The starting design is a 119-residue nanobody (VHH) that rests all three CDR loops against its target, a (3S)-malyl-CoA thioesterase from an unclassified Rhodococcus. Every structure and binding effect here is a prediction from computer-built interfaces, not a measurement.

Target sequence: MTEPRLVTTATGPCRTLESTVSEESIDVNGHMNARHYGLVIYDAHATFTDLIGLGDDYIERTQFGKVVVESHITYERELKLGEAICVDSWLLGVDDKRAHFFHELRSLTSGRRVAAGEQLDLHFNLTSRRAAPFPSDVSARLREISAAQCSAGMPSGSGRTPGIRI

Starting nanobody: QVQLAETGGGLVQPGGARTLSCAASESIDNLHYMGWYRQAPGKPRELVAEISLFGNPKYGDSLKGRFTISRDNAANTVNLQMNNLAPEDTALYYCNAKRIVLRRKPEYWGQGTQVTVSS

Predicted starting complex, target first:
Amino acid sequence: MTEPRLVTTATGPCRTLESTVSEESIDVNGHMNARHYGLVIYDAHATFTDLIGLGDDYIERTQFGKVVVESHITYERELKLGEAICVDSWLLGVDDKRAHFFHELRSLTSGRRVAAGEQLDLHFNLTSRRAAPFPSDVSARLREISAAQCSAGMPSGSGRTPGIRI
Amino acid sequence: QVQLAETGGGLVQPGGARTLSCAASESIDNLHYMGWYRQAPGKPRELVAEISLFGNPKYGDSLKGRFTISRDNAANTVNLQMNNLAPEDTALYYCNAKRIVLRRKPEYWGQGTQVTVSS
């Protein structure tokens, strides 16, 4: 008998990181370098992946993993040394073999969003080295998580494609 | 600062069942992992079960599917259903919670509740 689980009914985002802006992340203009926004979001994404059941234990048990196929970051505001920051994460949706993520980087000091990261990952069979569907029980769980997190609507700016108007 | 209180321990007959419950002093919505560890006399503490905020469980290798962990956010509790108990399951059972932030993972522990399986 495996498990059941009482999937949480939490709505809205999951807090995946809290930290402070360190000296190593500051560029010549006294603000966090854009590269470090990416590192913060990457760390939050790794935490969120583990929380939803696709982390190292999943990989070891199943020999399935996932690889990023698209990502982008929108940079909205600067961050100063010592500012308190956090990341909130959503699973926006899944299809048979892909998962769509949104990460909101916020300053706890100002209360403002400073960046948003969006990522599309492909589920992957590590043995055959091919894209593969999520197992049905995994797919069902991910859809429950996404439905609960997005029940009050999608986060602002999700689904945006970079571009300019002519 | 998060306080964890275990209940449900006690004496049980071999083959019996028992549910342990852990109540948190604060909302568990930001406690990313909660679970149970156990320690028998003279043995190291070992993982029994752990469950993520989203209901993804992990079990210790020796449990063989006899135990089930669940998380009840409305009741602010994490529960361990133990079935088919045997004398080797006699131990002090501890509730544990972890909050995941970058590189720092504050952990919180309960005082423990004794489960004793008689012969």

Numbering is sequential along each chain rather than by an antibody scheme. In CDR1, binder His32 hydrogen-bonds to the backbone of target Arg15, and binder Tyr33 to target Asp50. In CDR2, binder Phe54 nestles among target Cys14, Phe48, Leu51, Ile52, Ile145 and Gln149. CDR3 reaches target Leu17 to Ser19, Asp43 and Thr47. Each variant is compared with the parent sequence, the best design so far.

Should I expect Y33F/I100T/V101I to leave binding intact, or change it?

Result: Change it, for the worse, the prediction says. Binder Phe33 lacks the hydroxyl that bonded to target Asp50, and the smaller Thr100 only grazes target Thr47. Binder Ile101 gains a backbone hydrogen bond with target Glu18, apparently too little to compensate.

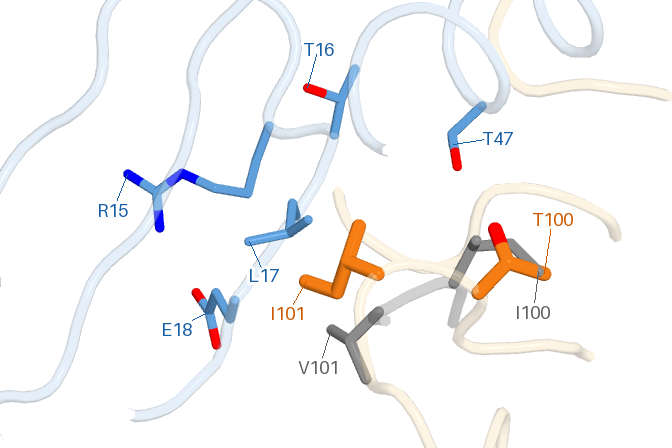
V101I and I100T by target Arg15 to Glu18 and Thr47, with old side chains gray, new ones orange and target residues blue. Each close-up shows one of several predicted models, with close polar atoms joined by dashes; only those that persist from model to model count as bonds in the text.

Does F54W/P57T/K58H bring stronger binding than the parent sequence?

Result: No, predicted binding weakens greatly, and no reliable placement emerges. Tryptophan may be too large for the hollow around binder Phe54, while histidine is a poor replacement for binder Lys58 in its salt bridge with target Asp57.

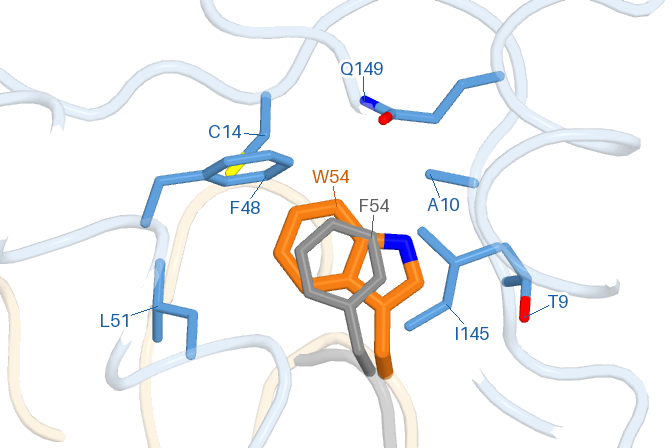
F54W with target Cys14, Phe48, Leu51 and Ile145.

Is F54D/L102G worth pursuing for binding?

Result: No, it is predicted to bind worse. The nanobody docks differently, with binder Asp54 pairing with target Arg15 and Arg106 instead of filling the largely nonpolar hollow, where a charge would be costly. Binder Gly102 offers just a backbone hydrogen bond to target Ser19.

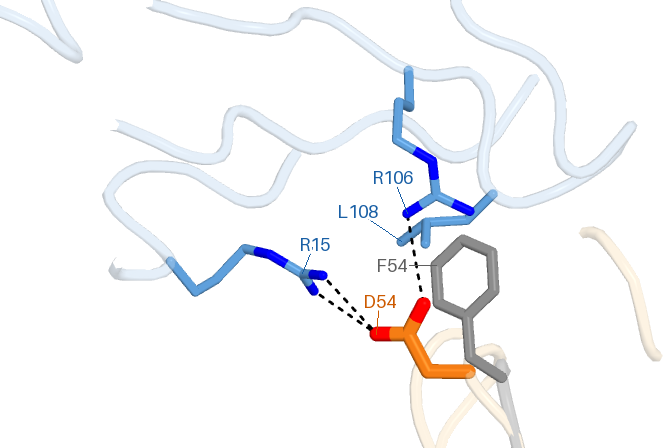
F54D near target Arg15 and Arg106, with the old binder laid onto the new pose.

Would dropping H32E/V101Y from the panel mean missing a better binder?

Result: No, computed binding declines. Binder Glu32 still touches target Leu51 but loses the hydrogen bond to the Arg15 backbone, perhaps because a carboxylate cannot donate one. Binder Tyr101 spreads along target Arg15 to Glu18, while Leu102 slips off target Leu17 and Asp43.

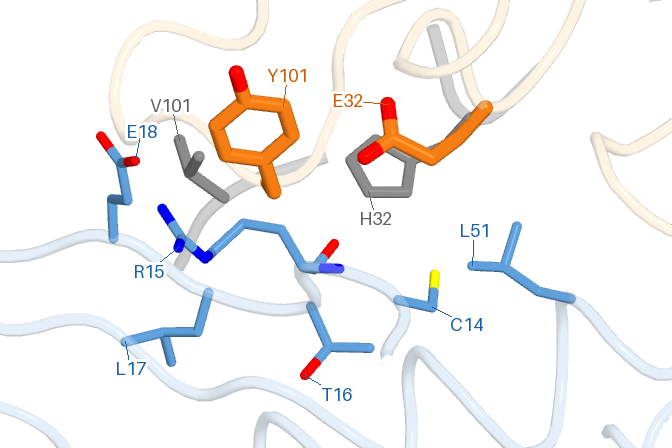
V101Y and H32E with target Cys14 to Glu18 and Leu51.

How does N56V/P57I/I100V fare against the target, compared with the parent sequence?

Result: It fares better in the prediction and becomes the parent sequence. Binder Val56 trades a hydrogen bond to target Arg141 for close contact with Ile52, Gly53 and Arg141, suggesting that a compact nonpolar group suits this spot. Binder Val100 still meets target Thr47, and Val101 gains a backbone bond with target Glu18. Binder Ile57 makes no lasting contact, though removing proline could relax the loop.

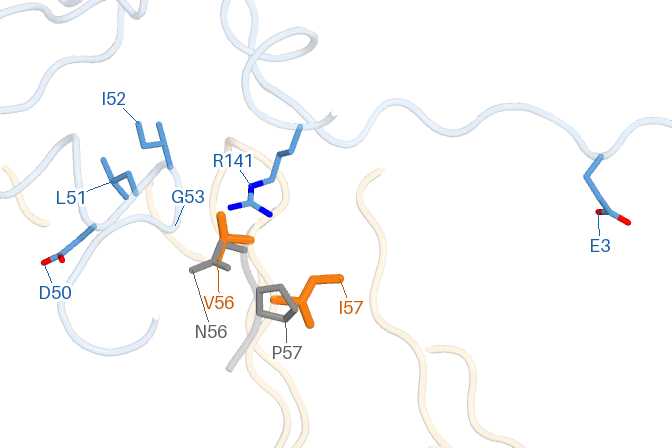
N56V and P57I near target Ile52, Gly53 and Arg141.

Would L31F/L53I outcompete the parent sequence for the target?

Result: Plausibly yes; predicted binding improves, and both swaps are carried forward. The contacts do not explain why. Binder position 31 has no consistent partner before or after, and Ile53, like the leucine it replaces, merely brushes target Thr8 and Cys14.

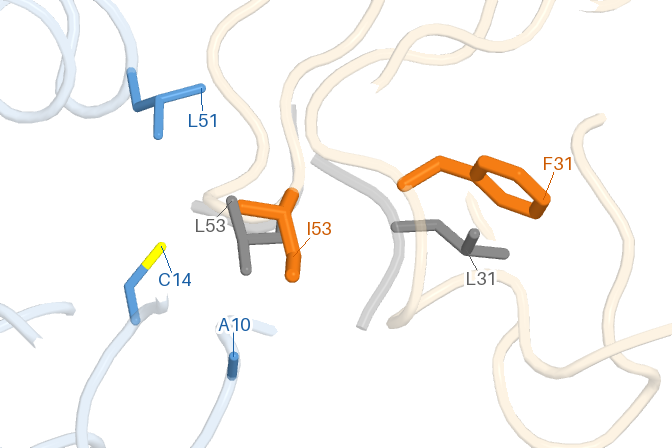
L53I and L31F with target Ala10, Cys14 and Leu51.

Should I expect Y33N/I53E/Y59K to preserve binding, or change it?

Result: Change it, much for the worse, in a prediction that finds no dependable binding position. Binder Asn33 may be too short to reach target Asp50 and Leu51, and Glu53 brings charge next to the nonpolar hollow. Binder Tyr59 had no regular contact to lose.

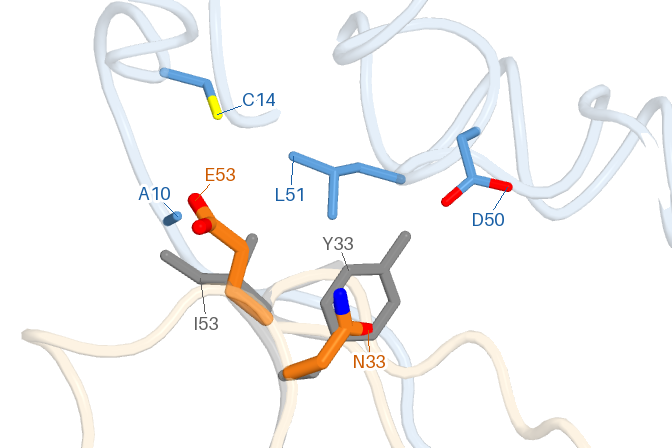
I53E and Y33N with target Ala10, Cys14, Asp50 and Leu51.

Does S52N/L102R/E107N strengthen binding?

Result: Yes, stronger binding is predicted, making this the parent sequence. Binder Arg102 lies along target Leu17 and Val40 and forms a salt bridge with Asp43, a good use of its long stem and charged tip. Binder Asn52 keeps serine's hydrogen bond to the backbone of target Leu51 and also leans on that residue. The pose shifts, settling binder Ile53 against target Thr8, Cys14 and Leu51, while binder Asn107 stays out of contact. No swap can be credited alone.

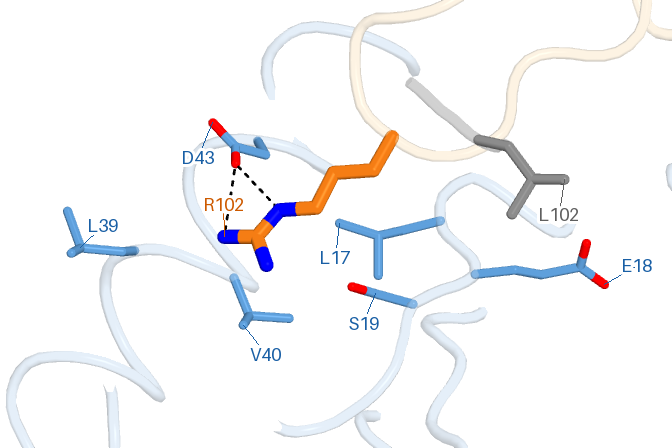
L102R with target Leu17, Val40 and Asp43.

Is F31I/R103P/K105R worth pursuing?

Result: No, it is modelled as binding worse. In the parent sequence, binder Arg103 also forms a salt bridge with target Asp43. Proline gives that up, a likely cost, and touches target Ser19 as the pose shifts. The swaps at binder positions 31 and 105 remove only faint contacts.

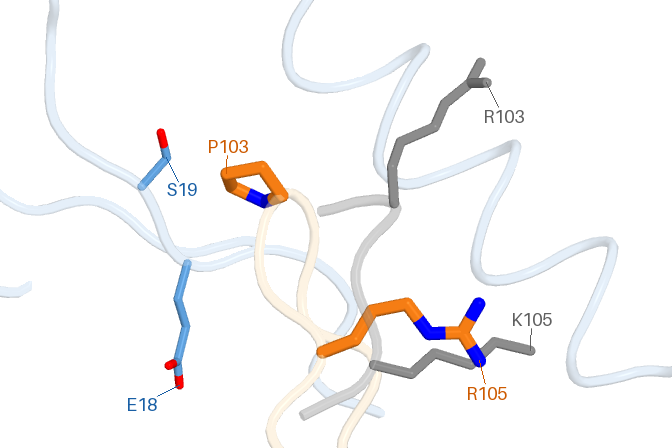
R103P and K105R near target Glu18 and Ser19, with the old binder laid onto the new pose.

If I set N30Q/Y33E/R103L aside, would I miss a better binder?

Result: No, predicted binding falls sharply. Binder Glu33 puts a negative charge beside target Asp50, probably turning a hydrogen bond into repulsion, and Leu103 cannot keep the salt bridge to target Asp43. Binder Gln30 loses only a light touch on target Leu6 and Val7.

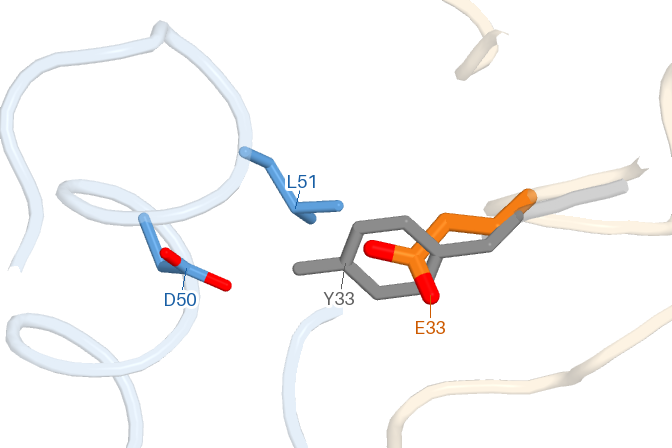
Y33E with target Asp50 and Leu51.

How does V56Y/R103Y compare with the parent sequence?

Result: It fares far worse in the prediction. Binder Tyr56 adds a hydrogen bond to the backbone of target Ile52 and reaches Ile145, but the pose shifts and binder Ile53 leaves target Thr8 and Cys14. The bulky ring may pry CDR2 from its seat. Binder Tyr103 replaces the salt bridge to target Asp43 with a hydrogen bond.

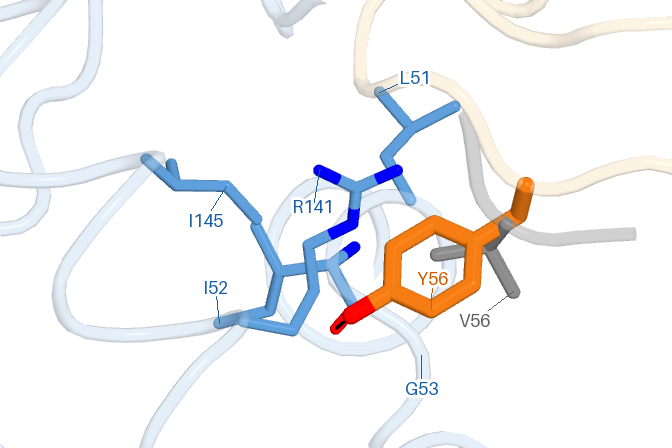
V56Y with target Ile52, Gly53, Arg141 and Ile145.

Would Y33R/V56Y outcompete the parent sequence?

Result: No, it is expected to lose by a wide margin. Binder Arg33 forms a salt bridge with target Asp50 but gives up tyrosine's contact with Leu51, and binder Asn52 and Ile53 also leave that leucine. Binder Tyr56 again accompanies a shifted pose, which strengthens the suspicion about its bulk without proving it.

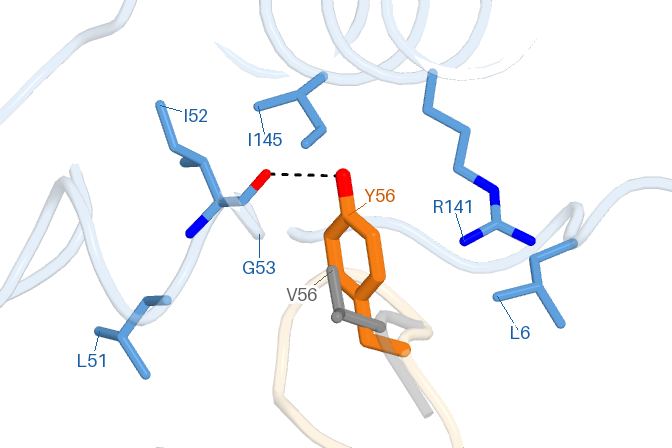
V56Y near target Leu51, Ile52, Arg141 and Ile145.

Should I expect D29Y/H32L/R99Y to leave binding as it is, or alter it?

Result: Alter it, with a large predicted loss. As the pose shifts, binder Tyr29 lacks the backbone bond that Asp29 made with target Val7, Leu32 cannot hydrogen-bond to target Arg15, and Tyr99 forfeits the salt bridge from Arg99 to target Glu18. These polar links probably help align the loops.

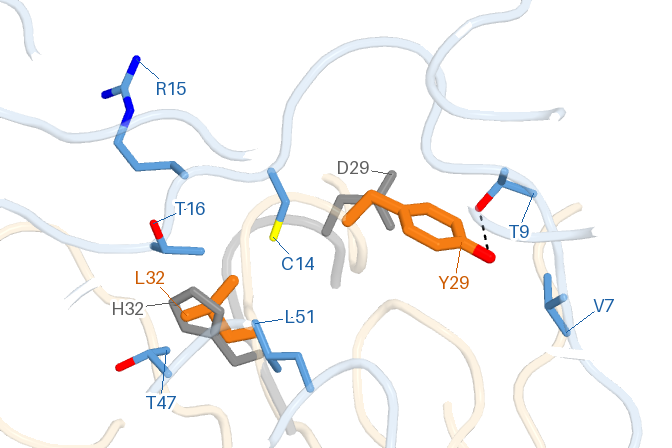
H32L and D29Y with target Val7, Thr9, Arg15 and Leu51.

Does H32D/F54W/V56Q give stronger binding than the parent sequence?

Result: No, computed binding is far weaker, with no trustworthy docking. Binder Asp32 removes the histidine donor to target Arg15, and Gln56 is longer and more polar than valine. Both variants carrying binder Trp54 lack a clear pose, consistent with an overfilled hollow, though neither isolates it.

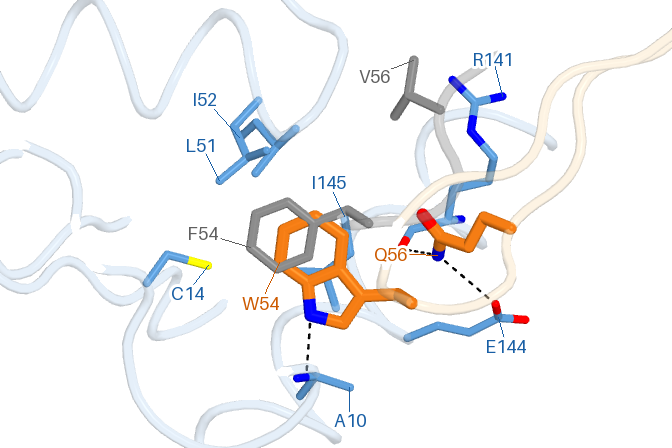
F54W and V56Q with target Cys14, Leu51, Ile52, Arg141 and Ile145.

Is F31L/I53Y/R102Y worth taking further?

Result: No, its predicted binding is worse. Binder Tyr102 covers much the same surface as arginine but cannot form the salt bridge to target Asp43. The larger binder Tyr53 moves off target Val7, Thr8 and Leu51 toward Ala10, and in the shifted pose binder Arg99 parts from target Glu18. Binder Leu31 loses only a glancing contact.

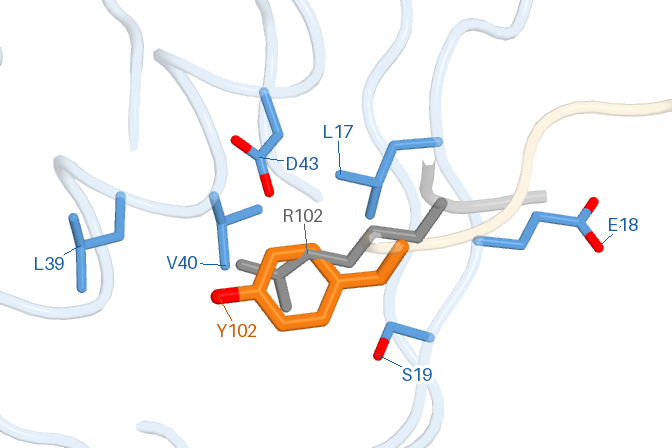
R102Y with target Leu17, Ser19, Val40 and Asp43.

Would discarding I53V/F54L/G55M cost me a better binder?

Result: No, modelled binding drops. Binder Leu54 keeps target Cys14, Phe48 and Leu51 but no longer reaches Ile52, Ile145 or Gln149, and the shorter Val53 only skims the surface. The pose shifts, and a new contact from binder Met55 to target Thr8 seems not to offset the poorer filling.

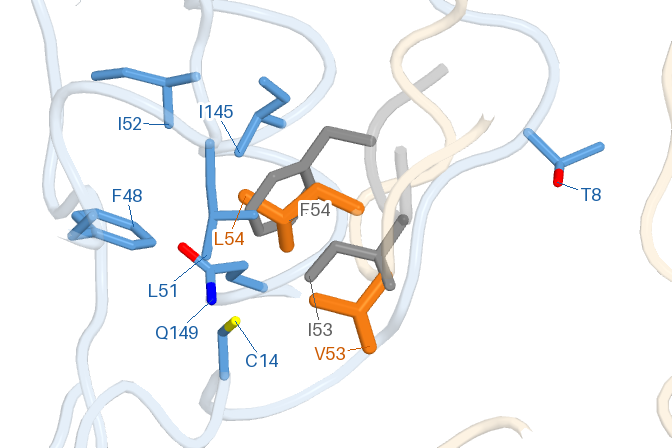
F54L and I53V with target Cys14, Phe48, Leu51, Ile52 and Ile145.

How does D29E/H32W/F54L fare beside the parent sequence?

Result: It is predicted to fare worse. Binder Trp32 retains the hydrogen bond to target Arg15, but Leu54 again appears to underfill the hollow, and Glu29 loses the backbone bond to target Val7. The shifted pose draws binder Ile57 toward target Arg5 and Val7 and breaks the salt bridge from binder Arg99 to target Glu18.

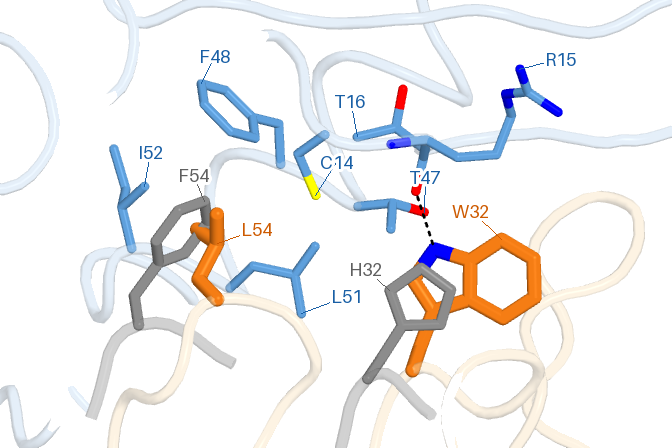
F54L and H32W with target Cys14, Arg15, Phe48 and Leu51.

The best design overall carries L31F/S52N/L53I/N56V/P57I/I100V/L102R/E107N. It is predicted to bind far better than the starting nanobody, with a confidently modelled interface.

Final sequence: QVQLAETGGGLVQPGGARTLSCAASESIDNFHYMGWYRQAPGKPRELVAEINIFGVIKYGDSLKGRFTISRDNAANTVNLQMNNLAPEDTALYYCNAKRVVRRRKPNYWGQGTQVTVSS

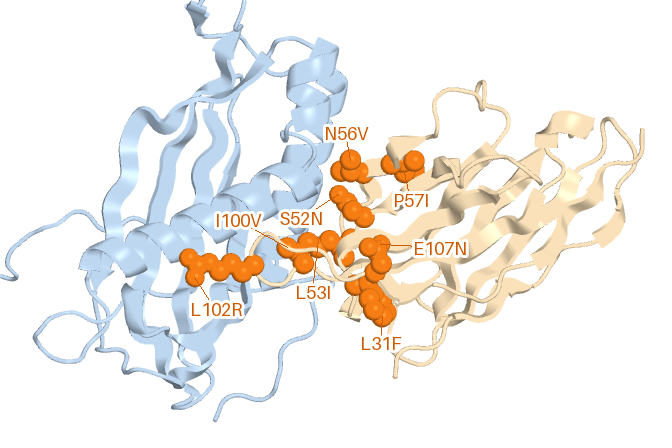
The whole final complex, with the target pale blue, the binder pale orange and side chains that differ from the start as orange spheres.

Because swaps came in groups, this target's preferences are inferences. The predictions favor phenylalanine at binder position 54, filling the hollow between target Cys14, Phe48, Leu51, Ile52 and Ile145, with compact branched side chains nearby, Ile53 and Val56. Around target Leu51 they favor residues that both touch it and make a hydrogen bond: binder His32, Tyr33 and Asn52. They also favor positive charges facing the target's acids, with binder Arg102 and Arg103 at Asp43, Arg99 at Glu18 and Lys58 at Asp57. Backbone bonds from binder Asp29 to target Val7 and from binder Val101 to target Glu18 complete the interface, along with binder Val100 against target Thr47.

The predictions disfavor larger, smaller or charged replacements for binder Phe54, bulky rings at 53 or 56, acids at 32 or 33, and loss of the CDR3 arginines. Extra contacts or a new salt bridge appear not to pay when they pull the binder away from target Leu51 and the hollow beside it.